Substitutions in a minibinder against a Lachnospiraceae HTH marR-type domain-containing protein

The target was an HTH marR-type domain-containing protein from Lachnospiraceae: MTSLNPTDQELTELFYQVVRQLNQLAKSFPQNVNPFSGQYKCLFLLDGVDFISQKALAAILEIRSPSLSELVSKLEKKGYITRRLSEKDKRTYILSITSEGKEEVRRVRSLRLKEHHELTDPLSGDDKQQLYQILTKIKDYYEQRGITK

The starting design was a 66-residue minibinder: MSLKEKIKKLALEAARKGFSSEEMVKYIEENGVDVKKNVEEYVRVIKNLMDEGKIDPADFEPPFSQ

Co-folded model of the target and the binder:
Amino acid sequence: MTSLNPTDQELTELFYQVVRQLNQLAKSFPQNVNPFSGQYKCLFLLDGVDFISQKALAAILEIRSPSLSELVSKLEKKGYITRRLSEKDKRTYILSITSEGKEEVRRVRSLRLKEHHELTDPLSGDDKQQLYQILTKIKDYYEQRGITK
Amino acid sequence: MSLKEKIKKLALEAARKGFSSEEMVKYIEENGVDVKKNVEEYVRVIKNLMDEGKIDPADFEPPFSQ
């Protein structure tokens, strides 16, 4: 059944099996290296700027202020950010990433790149090129139908 | 071109070059956007690009989750 020309069913089932295996691999990473966590997203956004108000960041992230305060407190305890009271609005804080926070961003980014490398390890350069073209064709088809992430 | 669109274009260019967040900001500033005066717009554009999966890796669920 997986001879020279697989059926649509065989191909689809293989696709889902690979997706399940990739999800298993992703779950094996500790939570603190998950680039999709709120803490990492916050650090990554701060890494690019000198400072931003906590109020503005809450609005941008579209989360309630108490939720951001809790996240900020965790990052401050870890030494990844500092905060100071705003002189302009003494009821909000100004957030800045520390050098330790920048190092943490680089560490998580490095681990994410390693995860990507493990996905592609068995593939030759030609395999990667062909896979990229195939996946792009599929992605473009879905986007034409209004299916986006 | 609007400020939002210019930041978005430059950020995507920087991302394709593999730039870090700091390198991306420097690139954007070298191309005529004062990020320090437009911090909130910059952060909002970057957050939206992260949510769309266009800037690696801080804004993605792992590929193929669930």

All structures and binding effects described here were predicted by computation, and none was measured.

Methionine in place of Glu40, with isoleucine in place of Pro57, put predicted binding far below that of the starting design. Glu40, in helix 3, had rested against target Ile52 and Ala56, and the loop residue Pro57 against target Pro35. The mutant could not be placed reliably, so its contacts offered no explanation.

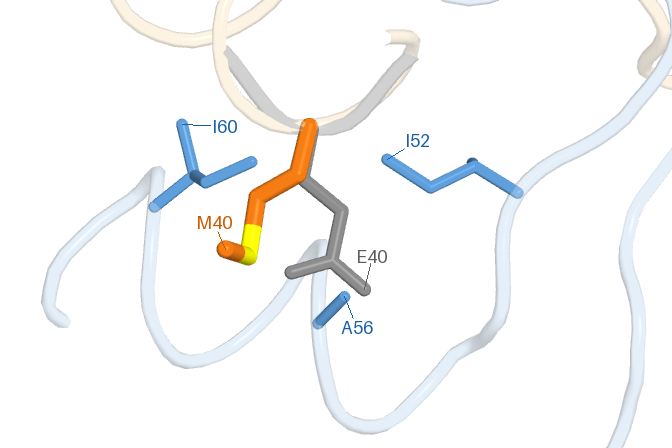
Methionine in place of Glu40, overlaid on the earlier pose near target Ile52, Ala56 and Ile60, with the old side chain gray, the new orange and target residues blue. Dashes in these pictures mark polar contacts in a single prediction; only those that persist from model to model count as bonds in the text.

Asparagine in place of Ser21, with proline in place of Val39, greatly improved predicted binding, and this mutant became the current lead. In helix 2, Asn21 kept serine's hydrogen bond to target Asp47 and also reached target Phe44. Pro39, in helix 3, retained target Val49 but lost Ile52. The longer amide may have helped, although neither substitution was tested alone.

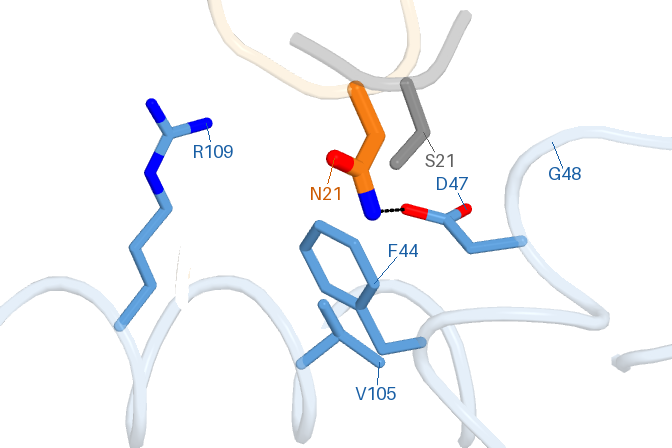
Asparagine in place of Ser21, near target Phe44, Asp47 and Arg109.

For methionine in place of Arg44 and glutamate in place of Met50, the prediction was much weaker binding than the current lead's. Both lay in helix 3. Met44 still touched target Ile60, but whereas Met50 had lain against target Lys41, Phe44 and Leu45, Glu50 only grazed Leu45, and the binder shifted. A carboxylate probably suited this largely nonpolar patch poorly.

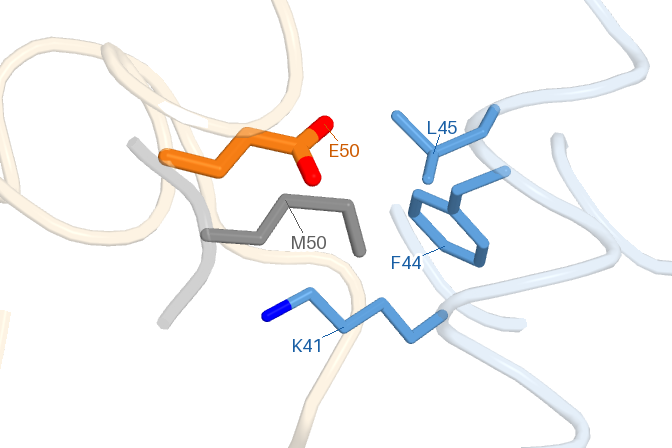
Glutamate in place of Met50, near target Lys41, Phe44 and Leu45.

Lysine in place of Asp56, with threonine in place of Phe64, made a far worse predicted binder. Asp56 had hydrogen-bonded to target Tyr40 and formed a salt bridge with target Arg112, which lysine would be expected to repel. Phe64 had contacted target Tyr16, Val19 and Asn23. Neither new loop residue held a stable contact.

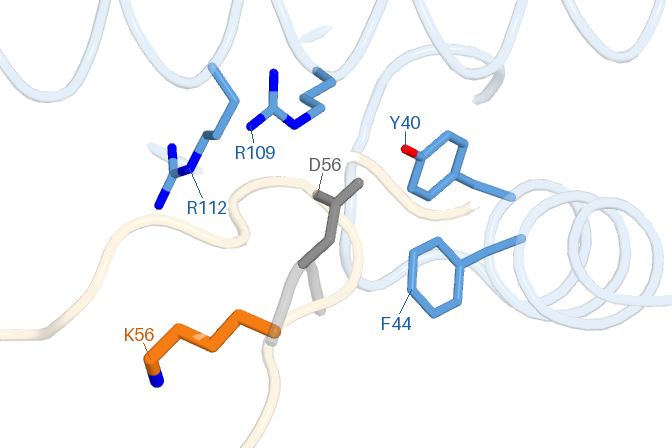
Lysine in place of Asp56, near target Tyr40, Phe44 and Arg112.

With arginine in place of Ile46 and isoleucine in place of Pro62, modelled engagement strengthened, and both were carried forward. In helix 3, Arg46 exchanged nonpolar contact with target Phe44 and Leu45 for hydrogen bonds to the target backbone at Phe44 and Asp47, a role suited to its long, hydrogen-donating side chain. Loop position 62 moved from target Asn23 and Ala26 to Phe36.

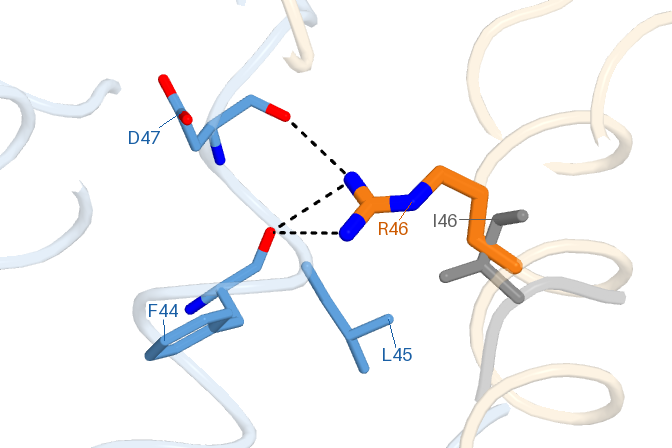
Arginine in place of Ile46, near target Phe44, Leu45 and Asp47.

The next mutant carried leucine in place of Pro39 and valine in place of Phe60. Predicted binding was essentially unchanged, and the current lead was retained. Leu39 added contact with target Ile52, while loop residue Val60 lost the ring's contacts with target Phe36 and Arg112. The gain and loss may have cancelled.

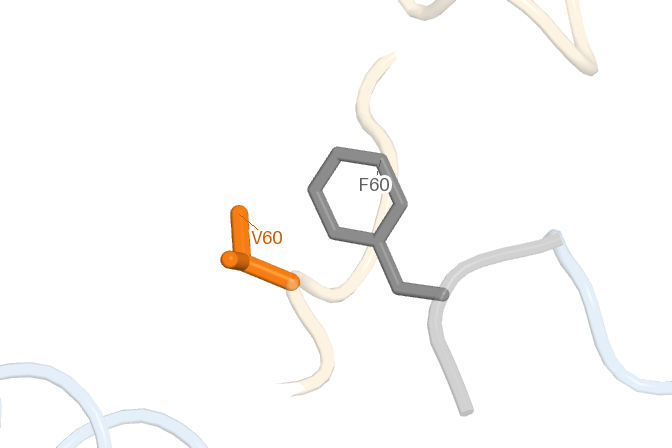
Valine in place of Phe60, with the earlier binder overlaid on the new pose and no target residue near enough to draw.

Methionine in place of Arg46, with glutamate in place of Pro57, ranked below the current lead in predicted binding. Met46 touched target Phe44 but could not supply arginine's hydrogen bonds. Glu57 traded proline's packing against target Phe44, Arg109 and Arg112 for a backbone hydrogen bond to Arg112. Either loss could have mattered.

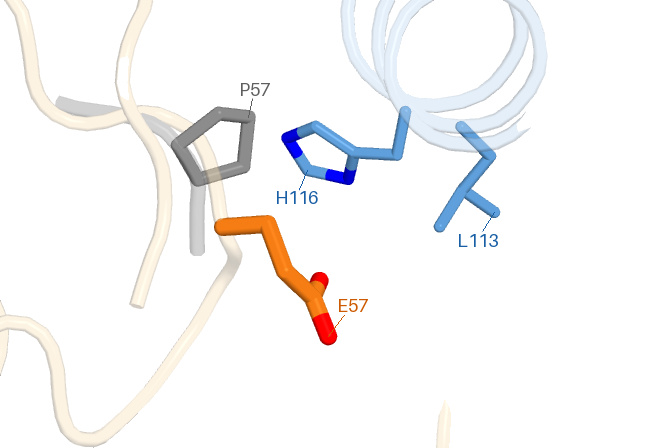
Glutamate in place of Pro57, near target Leu113 and His116, with the earlier binder overlaid on the new pose.

Arginine in place of Lys36, with valine in place of Phe60, sharply reduced predicted binding. Loop residue Arg36 formed a salt bridge with target Asp50, which lysine had only brushed, but Val60 again lost target Phe36 and Arg112. Removing the ring may have been costly without Leu39 to compensate.

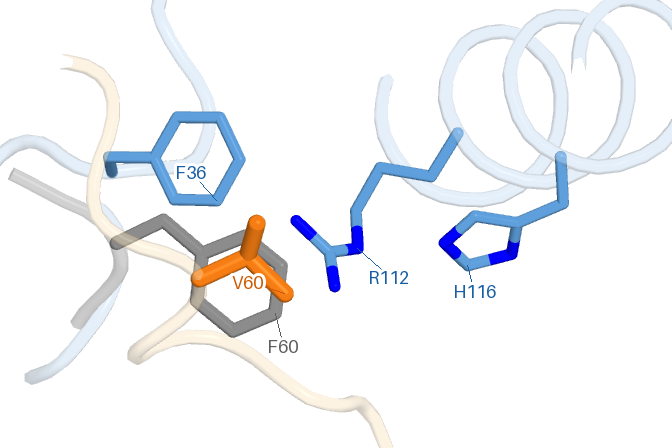
Valine in place of Phe60, near target Phe36, Arg112 and His116.

For tyrosine in place of Met50 and histidine in place of Asp59, the prediction was improved binding, and this mutant became the current lead. Met50 had contacted target Phe44 and Leu45, whereas Tyr50 lay against Tyr40, Lys41 and Phe44, plausibly a good setting for an aromatic ring. Loop position 59 lost only a marginal contact with target Phe36, and binder Asn21 gained a hydrogen bond to the target backbone at Phe44.

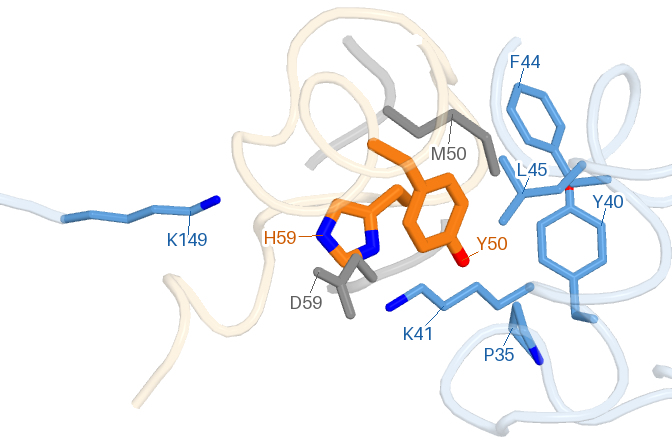
Tyrosine in place of Met50 and histidine in place of Asp59, with target Pro35, Tyr40, Lys41, Phe44 and Leu45.

Asparagine in place of Arg44, with histidine in place of Phe60, gave a worse predicted binder. Asn44 kept contact with target Ile60. Phe60 had by now settled against target His116, whereas the more polar His60 merely skimmed target Arg109. Binder Asn21 also lost its hold on target Phe44.

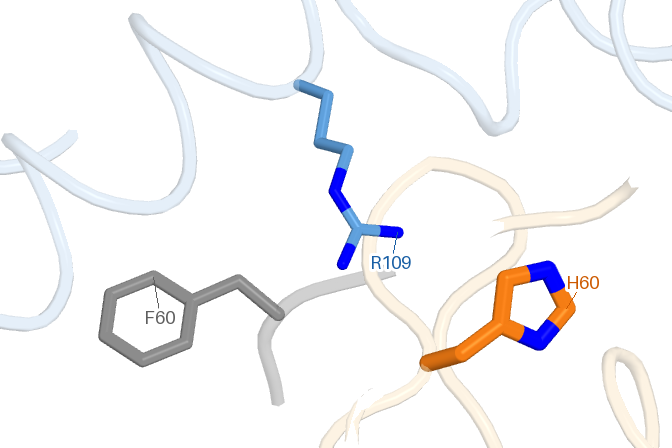
Histidine in place of Phe60, near target Arg109, with the earlier binder overlaid on the new pose.

With leucine in place of Arg44 and valine in place of Asp56, modelled engagement stayed about the same, and neither was kept. Leu44 still met target Ile60. Val56 gave up the hydrogen bond to target Tyr40 but stayed against Phe44, suggesting that the bond was dispensable here.

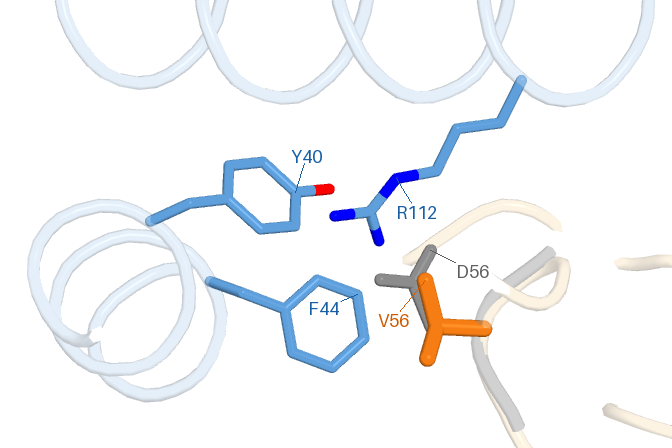
Valine in place of Asp56, near target Tyr40, Phe44 and Arg112.

Helix 3 then received isoleucine in place of Glu40 and tyrosine in place of Lys47. The predicted outcome was a decline in binding. Ile40 preserved contact with target Ile52 and Ala56, and Tyr47 with target Leu45, Ile60 and Leu61. However, the salt bridges from binder Lys47 to target Glu62 and from binder Asp51 to target Lys41 disappeared, a possible cause.

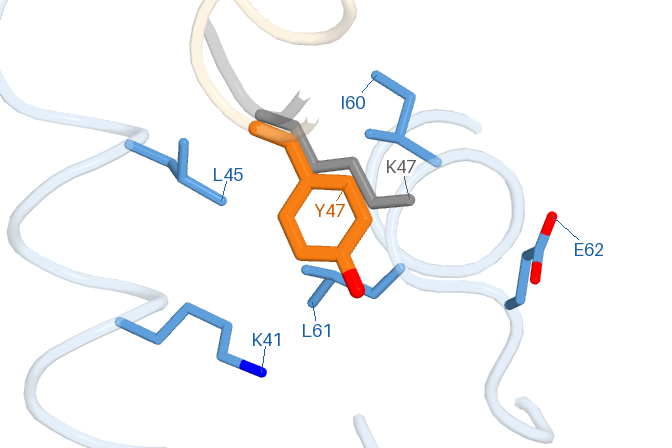
Tyrosine in place of Lys47, near target Lys41, Leu45, Ile60, Leu61 and Glu62.

Lysine in place of Glu40, with leucine in place of Pro57, left computed binding far below the current lead's. Lys40 kept target Ala56 but lost Ile52. Pro57 had nestled against target Arg109 and Leu113, with a backbone hydrogen bond to His116, while Leu57 made no lasting contact. Proline's rigid ring may have held the loop in shape.

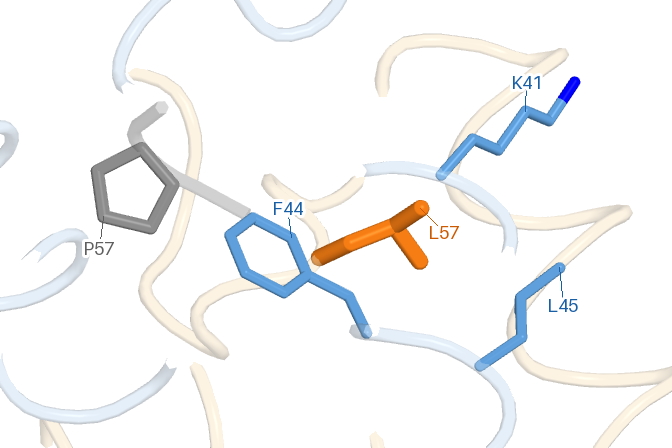
Leucine in place of Pro57, with target Lys41, Phe44 and Leu45 and the earlier binder overlaid on the new pose.

Arginine in place of Lys36, with tyrosine in place of Glu61, did essentially nothing to predicted binding, and the current lead stood. Arg36 again paired with target Asp50, and loop residue Tyr61 reached target Lys27 and Phe36, where glutamate had made no consistent contact. The contacts did not explain the absence of a gain.

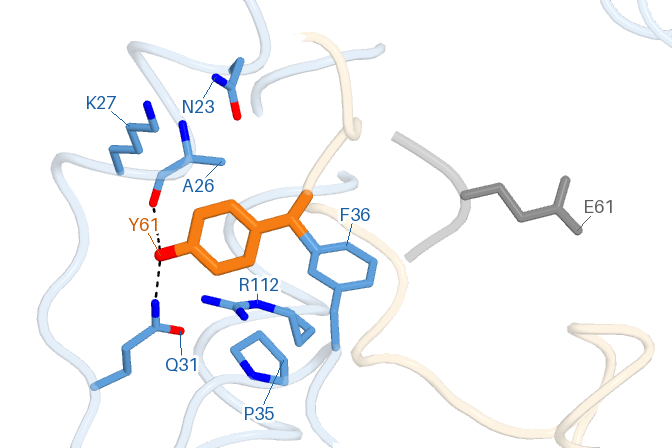
Tyrosine in place of Glu61, near target Lys27 and Phe36, with the earlier binder overlaid on the new pose.

For arginine in place of Asn21 and glutamate in place of Ile62, the prediction was greatly weakened binding. Arg21, perhaps too long for the site, touched target Asp47 but lost the hydrogen bonds to it and to Phe44. Glu62 lost isoleucine's contact with target Asn23, and the binder backbone at Gly18 and Phe19 no longer bonded to target Arg109.

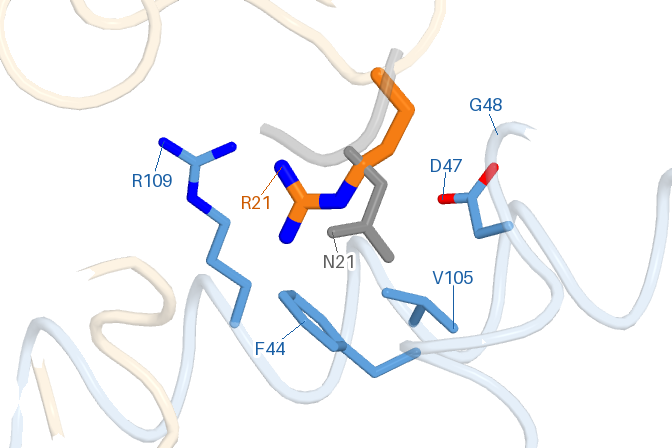
Arginine in place of Asn21, near target Phe44, Asp47 and Arg109.

Lysine in place of Glu52, with arginine in place of Pro57, produced a worse predicted binder. Position 52, in helix 3, had no stable target contact in either form. Arg57 lost proline's contacts and only grazed target Arg112, possibly because positive charge was unwelcome near the target's arginines.

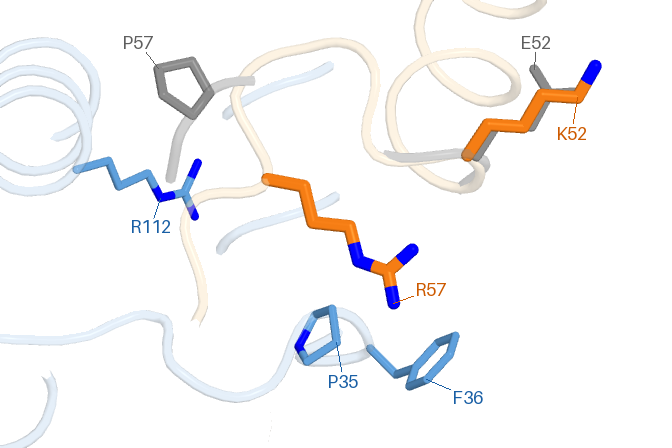
Arginine in place of Pro57 and lysine in place of Glu52, with target Pro35, Phe36 and Arg112 and the earlier binder overlaid on the new pose.

With serine in place of Asn21 and phenylalanine in place of Ala58, modelled engagement fell steeply. Ser21 kept the hydrogen bond to target Asp47 but no longer reached Phe44. Loop position 58 moved from target Tyr40 and Arg112 to Phe44, Val105 and Val108. Serine's shorter reach or the ring's bulk could have been responsible.

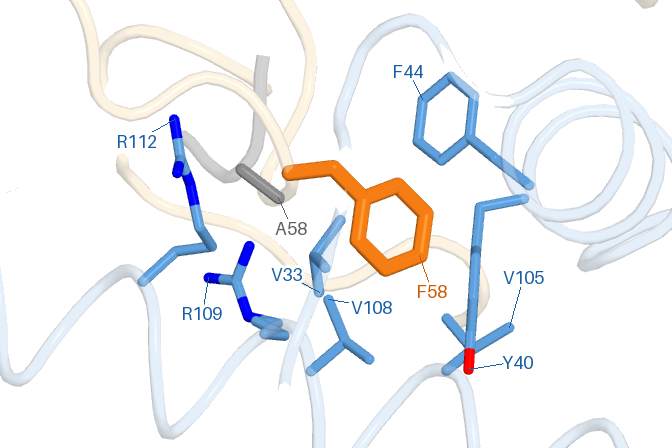
Phenylalanine in place of Ala58, near target Tyr40, Phe44, Val105, Val108 and Arg112.

The best design overall carried Asn21, Pro39, Arg46, Tyr50, His59 and Ile62, and was predicted to bind far better than the starting design. Its sequence was: MSLKEKIKKLALEAARKGFSNEEMVKYIEENGVDVKKNPEEYVRVRKNLYDEGKIDPAHFEIPFSQ

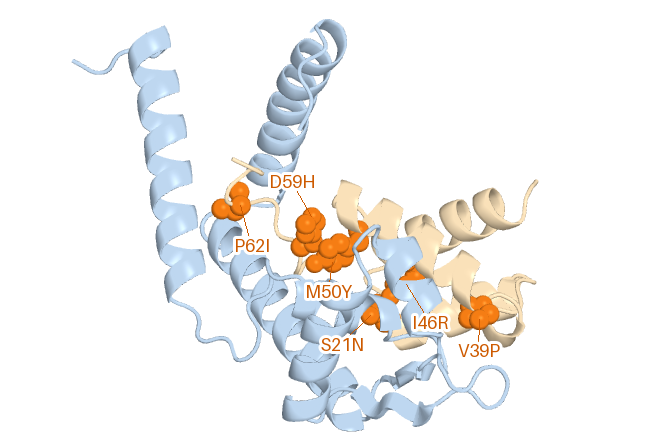
The final complex, with the target pale blue, the binder pale orange and side chains that differ from the start as orange spheres.

The predictions favored a binder that surrounded target Phe44, with a compact amide at binder position 21, a long hydrogen-bond donor at 46 and an aromatic ring at 50. Along helix 3, nonpolar contacts from binder Pro39, Tyr42 and Val43 covered target Val49, while binder Lys47 and Asp51 supplied charges complementary to target Glu62 and Lys41. In the following loop, the predictions favored proline at 57 and, less consistently, phenylalanine at 60. Binder position 44 reached target Ile60 with every side chain tried.

The predictions disfavored mutants with glutamate at 50 or 62, lysine at 56, tyrosine at 47 or phenylalanine at 58, and every mutant that replaced Asn21, Glu40 or Pro57. Because substitutions were always made in pairs, these single-position preferences remained inferences.